# Fitting a minibinder to a GrpB-like nucleotidyltransferase

This site asks a binder to handle three kinds of chemistry at once: exposed backbone that needs hydrogen-bond partners, hydrophobic side chains that need cover, and a mixture of positive and negative charges. The target is a GrpB-like predicted nucleotidyltransferase (UPF0157 family) from Pseudomonadota, possibly one domain of it, and the binder has 75 residues. All structures and binding changes here are computed, with none measured in the lab.

Target sequence: MNDEAHEKSLGLRDGTLRLMPYRPEWPELYQQEAARIERSVPSDLDIQIHHIGSTSVEGLAAKPILDIALVAKKEDEPRVADALEALGYADRGERSGRHFIREEGMGVRTHNLHLYAPNDDRMIKQIAFRDILRRNPQARDEYMSIKISLLGGARQDYAPGKTDFITALLSA

Starting binder: QKDIYSLTVELEKKEDTYDITFILSKNGIPLKSESHHVSKENFVVEIPFTKEEQENFSDVLEEIKSGDSFLLILN

Here is the predicted structure of the unmutated complex.
């Protein structure tokens, strides 16, 4: 049914898991949001903005949430945070950098943003892994075939197979 | 100690399709399993959690929203 096939390209509702094929709208939506952020951040601040995560890799199925890495000097973090909050981002504290979220309506997550200081190893690894997957179709297929497990109670209990795969690719 | 709730997602690539299996577990024991056979190009899989599941799996659900697949591994 055409109505059933018409899905928004972004948004994950509270209490659901949603997976979908790569959407060509994702890089366009990222660019629009990056421009919004750049206009809001004071022009005297030196920032970098990157599209990260699975939605940044063409051909990769993903949760329909944009992941953004924003890089700013540690001393500039409070002013960047103020700018993000003015754009409707909510500060969720430390989670791989300082984590900000944006939602539509009540509980429909559309964006995760991670604010990093320069040279943060977590940010570097995310960008490197993105670039590997962008260049390597076999790595994309292998990544999509790895079993993943999410354990409640402790955030460090990620699926070991996916971690080993990522670590091996980053070491190659 | 505390009960550990987990979600396992198994994705198996075939020539033109995916087999996707979701397993909700408590302390390693499966409570619920769902399987989907979908086209690689046109699938959308949406799995709602019941109110009870949302309460029990709340940390898992937050990881689903806040974690990117890269961040889940690299975090």
């Amino acid at each position: 049914m055409n109505d059933e096939a018409h899905e928004k390209s972004l948004g994950l509702r509270d209490g659901t898991l949603r997976l979908m094929p790569y959407r060509p709208e994702w890089p366009e939506l990222y660019q629009q949001e990056a421009a919004r952020i750049e206009r809001s951040v004071p022009s005297d601040l030196d920032i970098q903005i990157h599209h990260i995560g699975s939605t940044s890799v063409e051909g990769l199925a993903a949760k329909p949430i944009l992941d953004i890495a924003l890089v700013a000097k540690k001393e500039d973090e409070p002013r960047v945070a103020d700018a993000l909050e003015a754009l409707g981002y909510a500060d969720r504290g430390e989670r791989s950098g300082r984590h900000f979220i944006r939602e539509e309506g009540m509980g429909v997550r559309t964006h995760n943003l991670h604010l990093y200081a320069p040279n943060d190893d977590r940010m570097i690894k995310q960008i490197a892994f993105r670039d590997i997957l962008r260049r390597n179709p076999q790595a994309r297929d292998e990544y999509m075939s790895i079993k993943i497990s999410l354990l409640g109670g402790a955030r460090q209990d990620y699926a070991p197979g996916k971690t080993d795969f990522i670590t091996a690719l980053l070491s190659a | 100690q505390k009960d550990i709730y987990s979600l396992t997602v198994e994705l198996e690539k075939k020539e033109d399709t995916y087999d996707i299996t979701f397993i909700l577990s408590k302390n390693g024991i499966p409570l619920k399993s769902e399987s989907h056979h979908v086209s690689k190009e046109n699938f959308v899989v949406e799995i709602p959690f019941t109110k009870e599941e949302q309460e029990n799996f709340s940390d898992v659900l937050e990881e689903i929203k806040s974690g990117d697949s890269f961040l889940l591994i690299l975090n």

In the starting model, the binder's first strand pairs with target residues 148–152, while its fourth strand and the following loop pair with target residues 15–19. Its helix meets a charged patch, and binder F70 lies against target F129, L133 and Y143. Each design mutates the incumbent, the best binder so far, and is compared with it.

## E63R and I73P

The E63R/I73P variant is predicted to improve binding. In the binder's helix, E63 forms a salt bridge with target R95; arginine gives that up and hydrogen-bonds to the backbone of target L151 and Q156. In the tail, proline keeps only target T163 of isoleucine's partners, losing K162 and I166. Arginine's reach toward backbone carbonyls or proline's stiffness could help, but neither is tested alone. Both are carried forward.

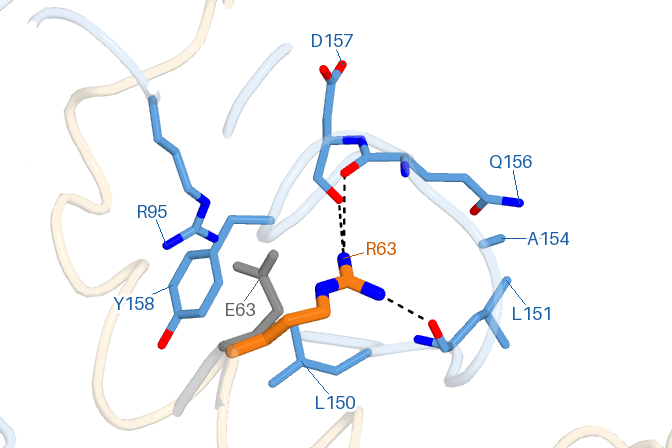
E63R near target R95, L151 and Q156, with the old side chain gray, the new one orange and target residues blue. Throughout, dashed lines are the polar contacts of just the one model drawn; a bond that most other predictions lack is treated as absent in the text.

## K13E

Under K13E, predicted affinity hardly moves. On the first strand, a salt bridge to target D141 becomes a close approach of two negative charges. That should be unfavorable, so the bridge probably contributes little, perhaps because water screens it. The incumbent stays.

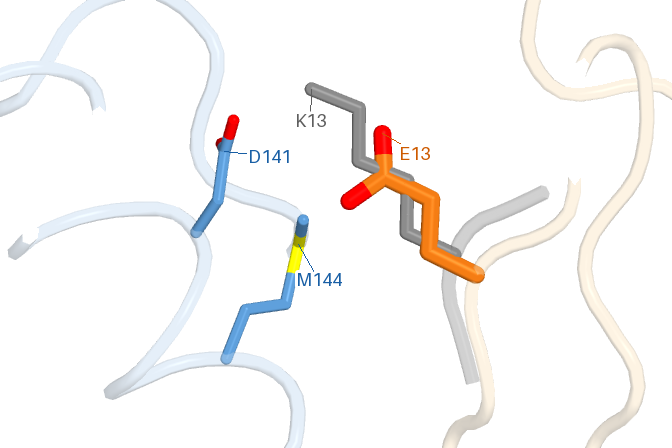
K13E beside target D141 and M144.

## V45I and P48V

The V45I/P48V variant should bind more tightly than the incumbent. Both positions are on the fourth strand. Residue 45 keeps its backbone hydrogen bond with target L19, and residue 48 still only grazes target G15 and T16. A few neighboring contacts are lost, so the contacts do not explain the gain. Valine suits a strand better than proline, though that is only a possible reason. This pair joins the incumbent.

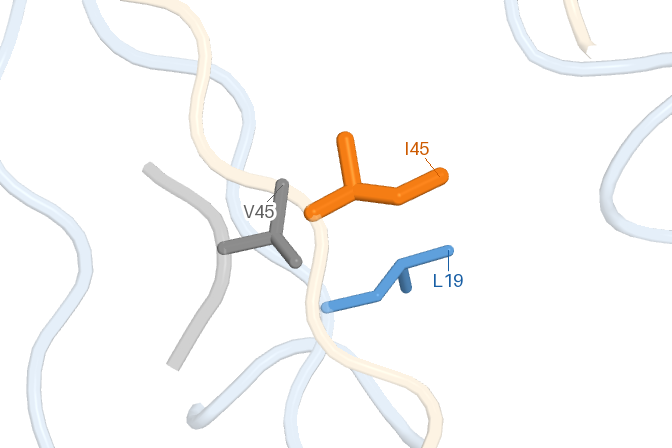
V45I next to target L19.

## Y18E and I47V

The Y18E/I47V variant binds far worse in the prediction, and no reliable bound arrangement emerges. In the incumbent, Y18 on the second strand rests against target I148, while I47 on the fourth both pairs with and touches target L17. Putting a charge by one hydrophobic partner and trimming the side chain by the other could each be costly. Both mutations are dropped.

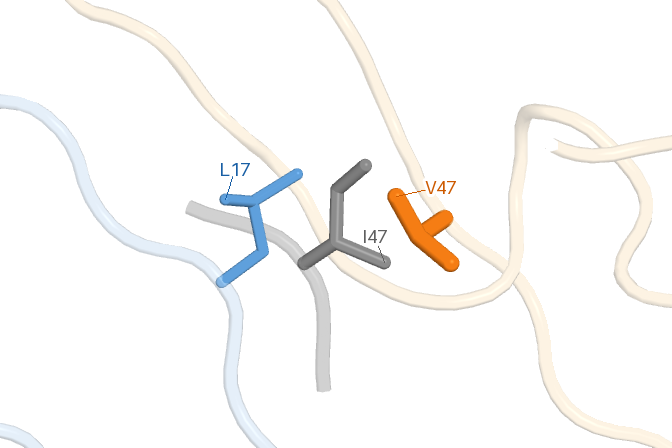
I47V near target L17, with the variant laid onto the earlier design's pose.

## F49I

For predicted binding, F49I is strongly detrimental. In the loop after the fourth strand, F49 lies against target G15 and T16. Isoleucine keeps the G15 contact and its backbone hydrogen bond but loses T16. A flat ring may cover the backbone exposed at a glycine better than a branched side chain can, though this small contact change hardly explains so large a loss. F49 stays.

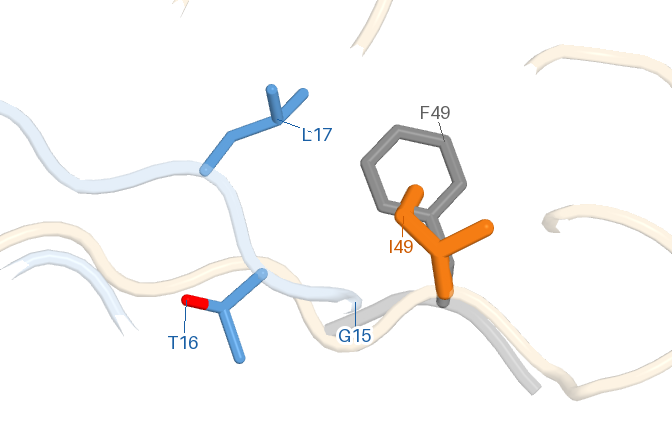
F49I beside target G15, T16 and L17.

## I47F

I47F is predicted to improve binding. The backbone hydrogen bond with target L17 persists, although phenylalanine does not keep isoleucine's side-chain contact with it. The gains are nearby: binder F22 reaches target L19, and binder V44 regains target R18 and M20, while binder E46 loses target R18 and binder E62 loses its bridge to target R109. The larger ring may help indirectly, by adjusting how the sheet sits. F47 is carried forward.

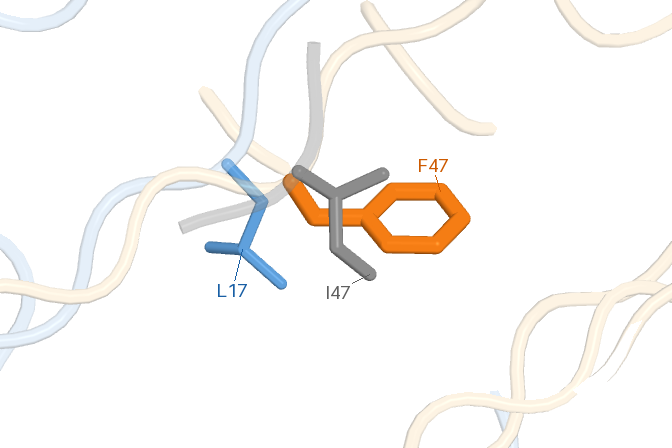
I47F next to target L17.

## I45F and R63V

Under I45F/R63V, computed affinity falls sharply. F45 keeps the backbone bond to target L19 and adds side-chain contact with target L17 and L19. R63, by now only skimming the target loop around G153, becomes a valine against target Y158. The pose shifts, and the first strand loses its backbone bonds to target L150 and G152. Crowding at 45 or valine's poor fit in a helix could be responsible. The incumbent stands.

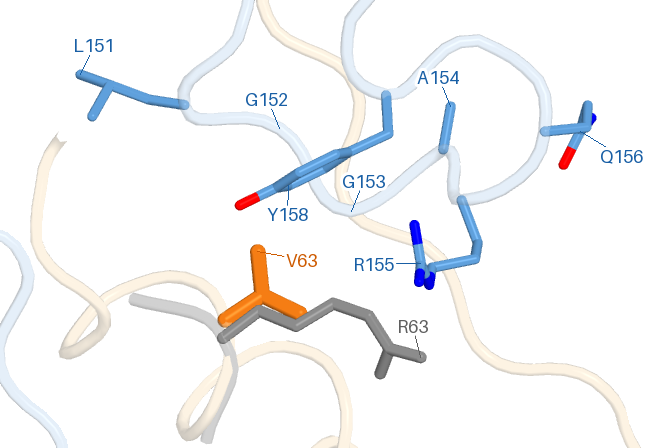
R63V by target L151, G153, Q156 and Y158.

## K13E and N42D

The K13E/N42D variant should bind about as well as the incumbent. E13 again replaces the salt bridge with like charges, this time touching target D141. In the loop before the fourth strand, residue 42 only brushes target P21 as either amide or acid. Neither position seems sensitive to this added negative charge, and neither mutation is kept.

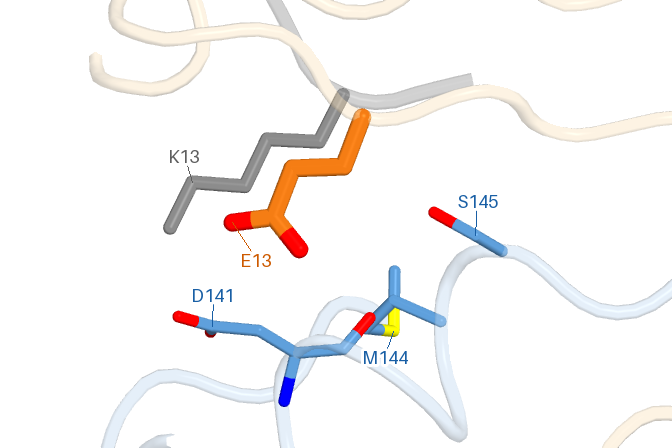
K13E near target D141, M144 and S145.

## L11F and R63K

The L11F/R63K variant binds about as well in the prediction. On the first strand, phenylalanine trades leucine's contact with target M144 for S145 and I148, and the lysine in the helix settles against target G153. The pose shifts and the backbone bonds to target L150 and G152 are lost again, yet binder L7, Y18 and F43 find new contacts that may compensate. That shift alone evidently need not be costly. The incumbent remains.

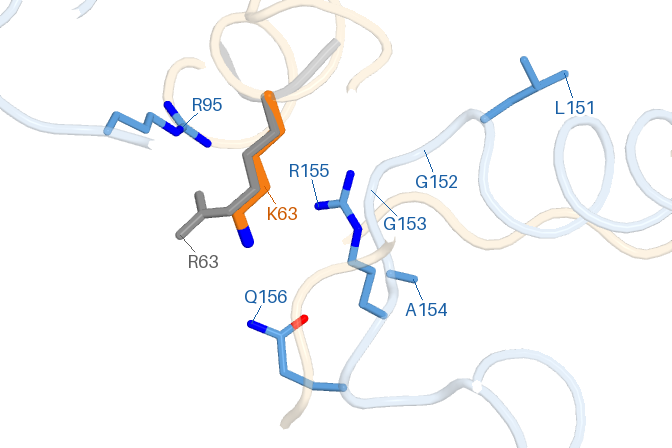
R63K near target R95, G153 and R155.

## Y5M and Y18K

For predicted binding, Y5M/Y18K is severely detrimental. Binder Y5 makes a first-strand backbone bond with target G152, and Y18 now rests on target M144; neither replacement holds a steady contact. Binder F22 also loses target L19. Both charges tried at 18 accompany large losses, suggesting a need for an uncharged, bulky side chain, but each comes with a second mutation. Both tyrosines stay.

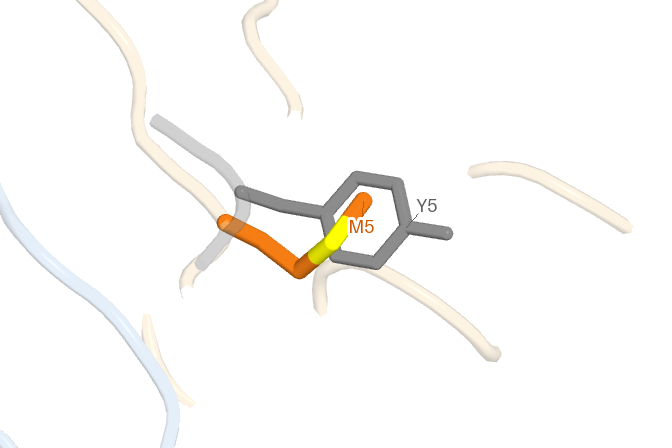
Y5M, with no target residue close enough to be drawn.

## S6M and L7I

S6M/L7I is predicted to reduce binding. On the first strand, methionine adds target S149 to serine's contact with L151, and residue 7 keeps its backbone bond with target L150. Farther off, binder F22 loses target L19 and binder S66 loses its hydrogen bond to target R109, while other contacts form. The local contacts do not account for the decline, and the pair is discarded.

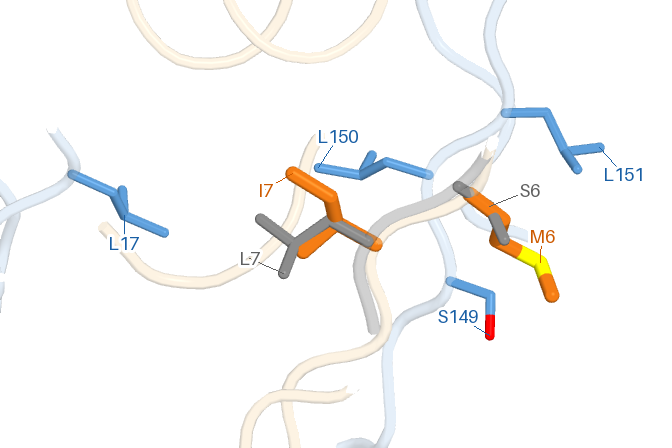
S6M and L7I near target L17, S149, L150 and L151.

## R63E and S66Y

Under R63E/S66Y, predicted affinity stays about level. In the helix, E63 restores the salt bridge to target R95. Tyrosine gives up serine's hydrogen bond to target R109, lies against target R95, H99 and H114, and hydrogen-bonds to the R95 backbone. The pose shifts at the expense of first-strand pairing, so gains and losses may cancel. Arginine at 63 appears dispensable in this setting, but the incumbent stays.

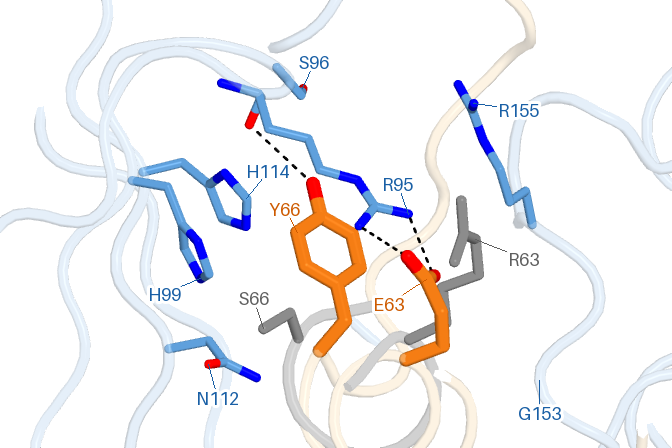
R63E and S66Y near target R95, H99, H114 and G153.

## N42D

The N42D variant should bind as well as the incumbent. On its own, this loop mutation again leaves only a glancing contact with target P21, consistent with a peripheral position where water can accommodate a charge. N42 is retained.

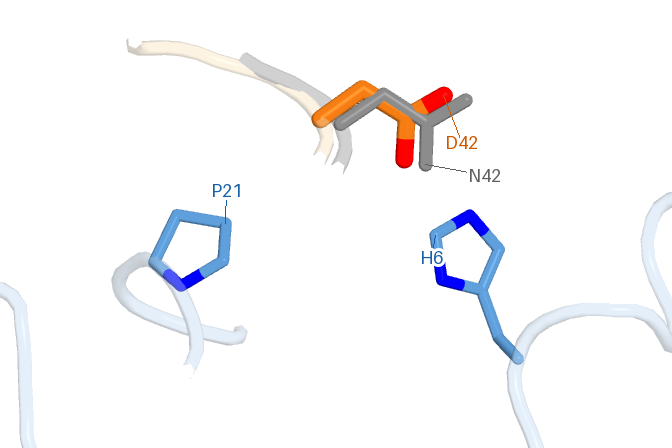
N42D near target H6 and P21.

## S69N and L71V

The S69N/L71V variant binds about as well in the prediction. These tail residues flank binder F70 but make only faint contacts. Residue 69 stays near target Y143 and K162, while residue 71 moves from that region toward target S96 and Q126. Such loose contacts probably leave little to gain or lose, and the incumbent is unchanged.

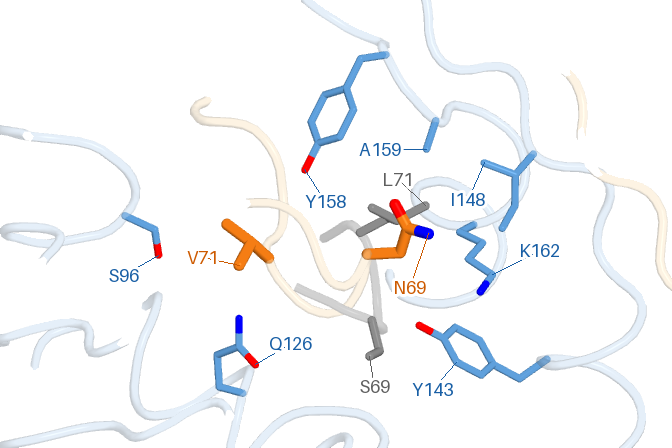
S69N and L71V near target S96, Q126, Y143 and K162, with the old binder laid onto the new pose.

## D59M and K65H

For predicted binding, D59M/K65H is highly detrimental. In the helix, D59 touches target G152 and hydrogen-bonds to the G153 backbone, whereas methionine finds no stable partner. K65 bridges target D14 and E103 and bonds to the G107 backbone. Histidine, shorter and mostly neutral, loses those bonds, though it touches target L12 and D14 and bonds to the T16 backbone. The pose also shifts. The lost polar network is a plausible cause, but the two effects cannot be separated. Neither mutation is kept.

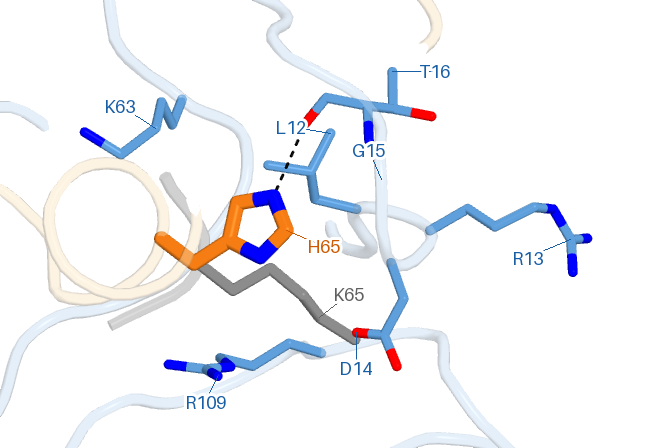
K65H near target L12, D14, T16 and R109.

## E46V and L72V

E46V/L72V is predicted to reduce binding greatly. On the fourth strand, valine loses glutamate's salt bridge with target R13 and only skims target residues 16–18. In the tail, the shorter V72 touches target K125 instead of Q126 and I166. Lost charge pairing, lost hydrophobic reach or both could be responsible. The incumbent stands.

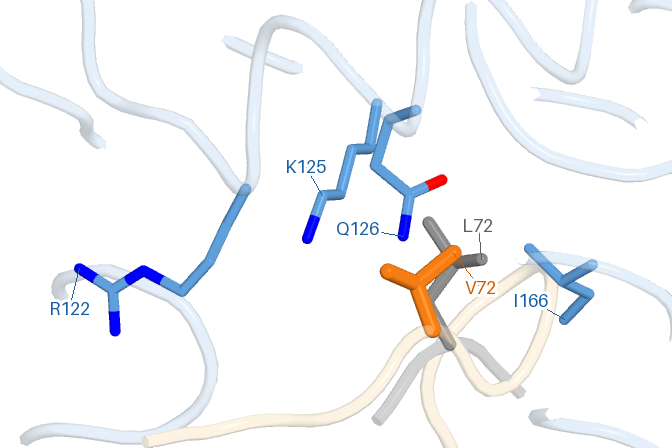
L72V near target K125, Q126 and I166.

## The resulting binder

The best design overall carries V45I, I47F, P48V, E63R and I73P. It is predicted to bind far better than the start, with a confidently modelled interface.

Final binder: QKDIYSLTVELEKKEDTYDITFILSKNGIPLKSESHHVSKENFVIEFVFTKEEQENFSDVLERIKSGDSFLLPLN

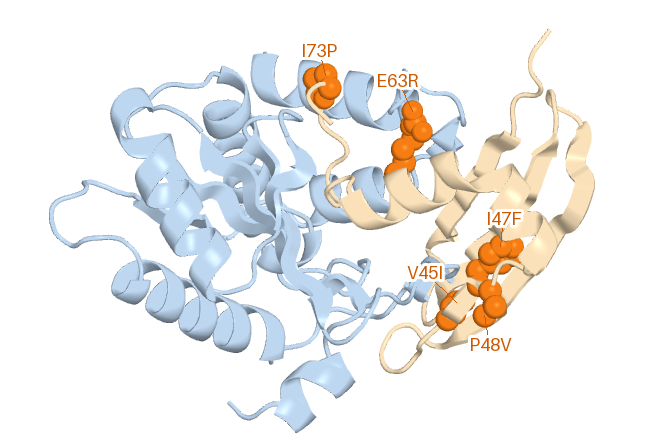
The whole final complex, with the target pale blue, the binder pale orange and side chains that differ from the start as orange spheres.

## What this target wants

The predictions favor a binder that pairs with two stretches of target backbone: binder 5, 7 and 9 along target 148–152, and binder 45, 47 and 49 along target 15–19. The second stretch has the clearest side-chain preferences, with single mutations favoring phenylalanine over isoleucine at both 47 and 49. Isoleucine at 45 and valine at 48 are favored as a pair.

Paired mutations give more tentative support to keeping binder Y5, S6 and L7, an aromatic at 18 near target M144, and leucine at 72 reaching target I166. They also favor an acid at 46 for target R13, aspartate at 59 for the target G153 backbone, and lysine at 65 for target D14 and E103. Binder F22, F43 and F70 supply broad hydrophobic contact in the model but remain untested.

Binder positions 13, 42, 69 and 71 tolerate the changes tried, and 63 can hold long residues of either charge, depending on its companion mutation. The predictions argue against losing the ring at 49 and, less certainly, against charging position 18, shrinking 47 or 72, combining F45 with V63, or removing the charges at 46, 59 and 65.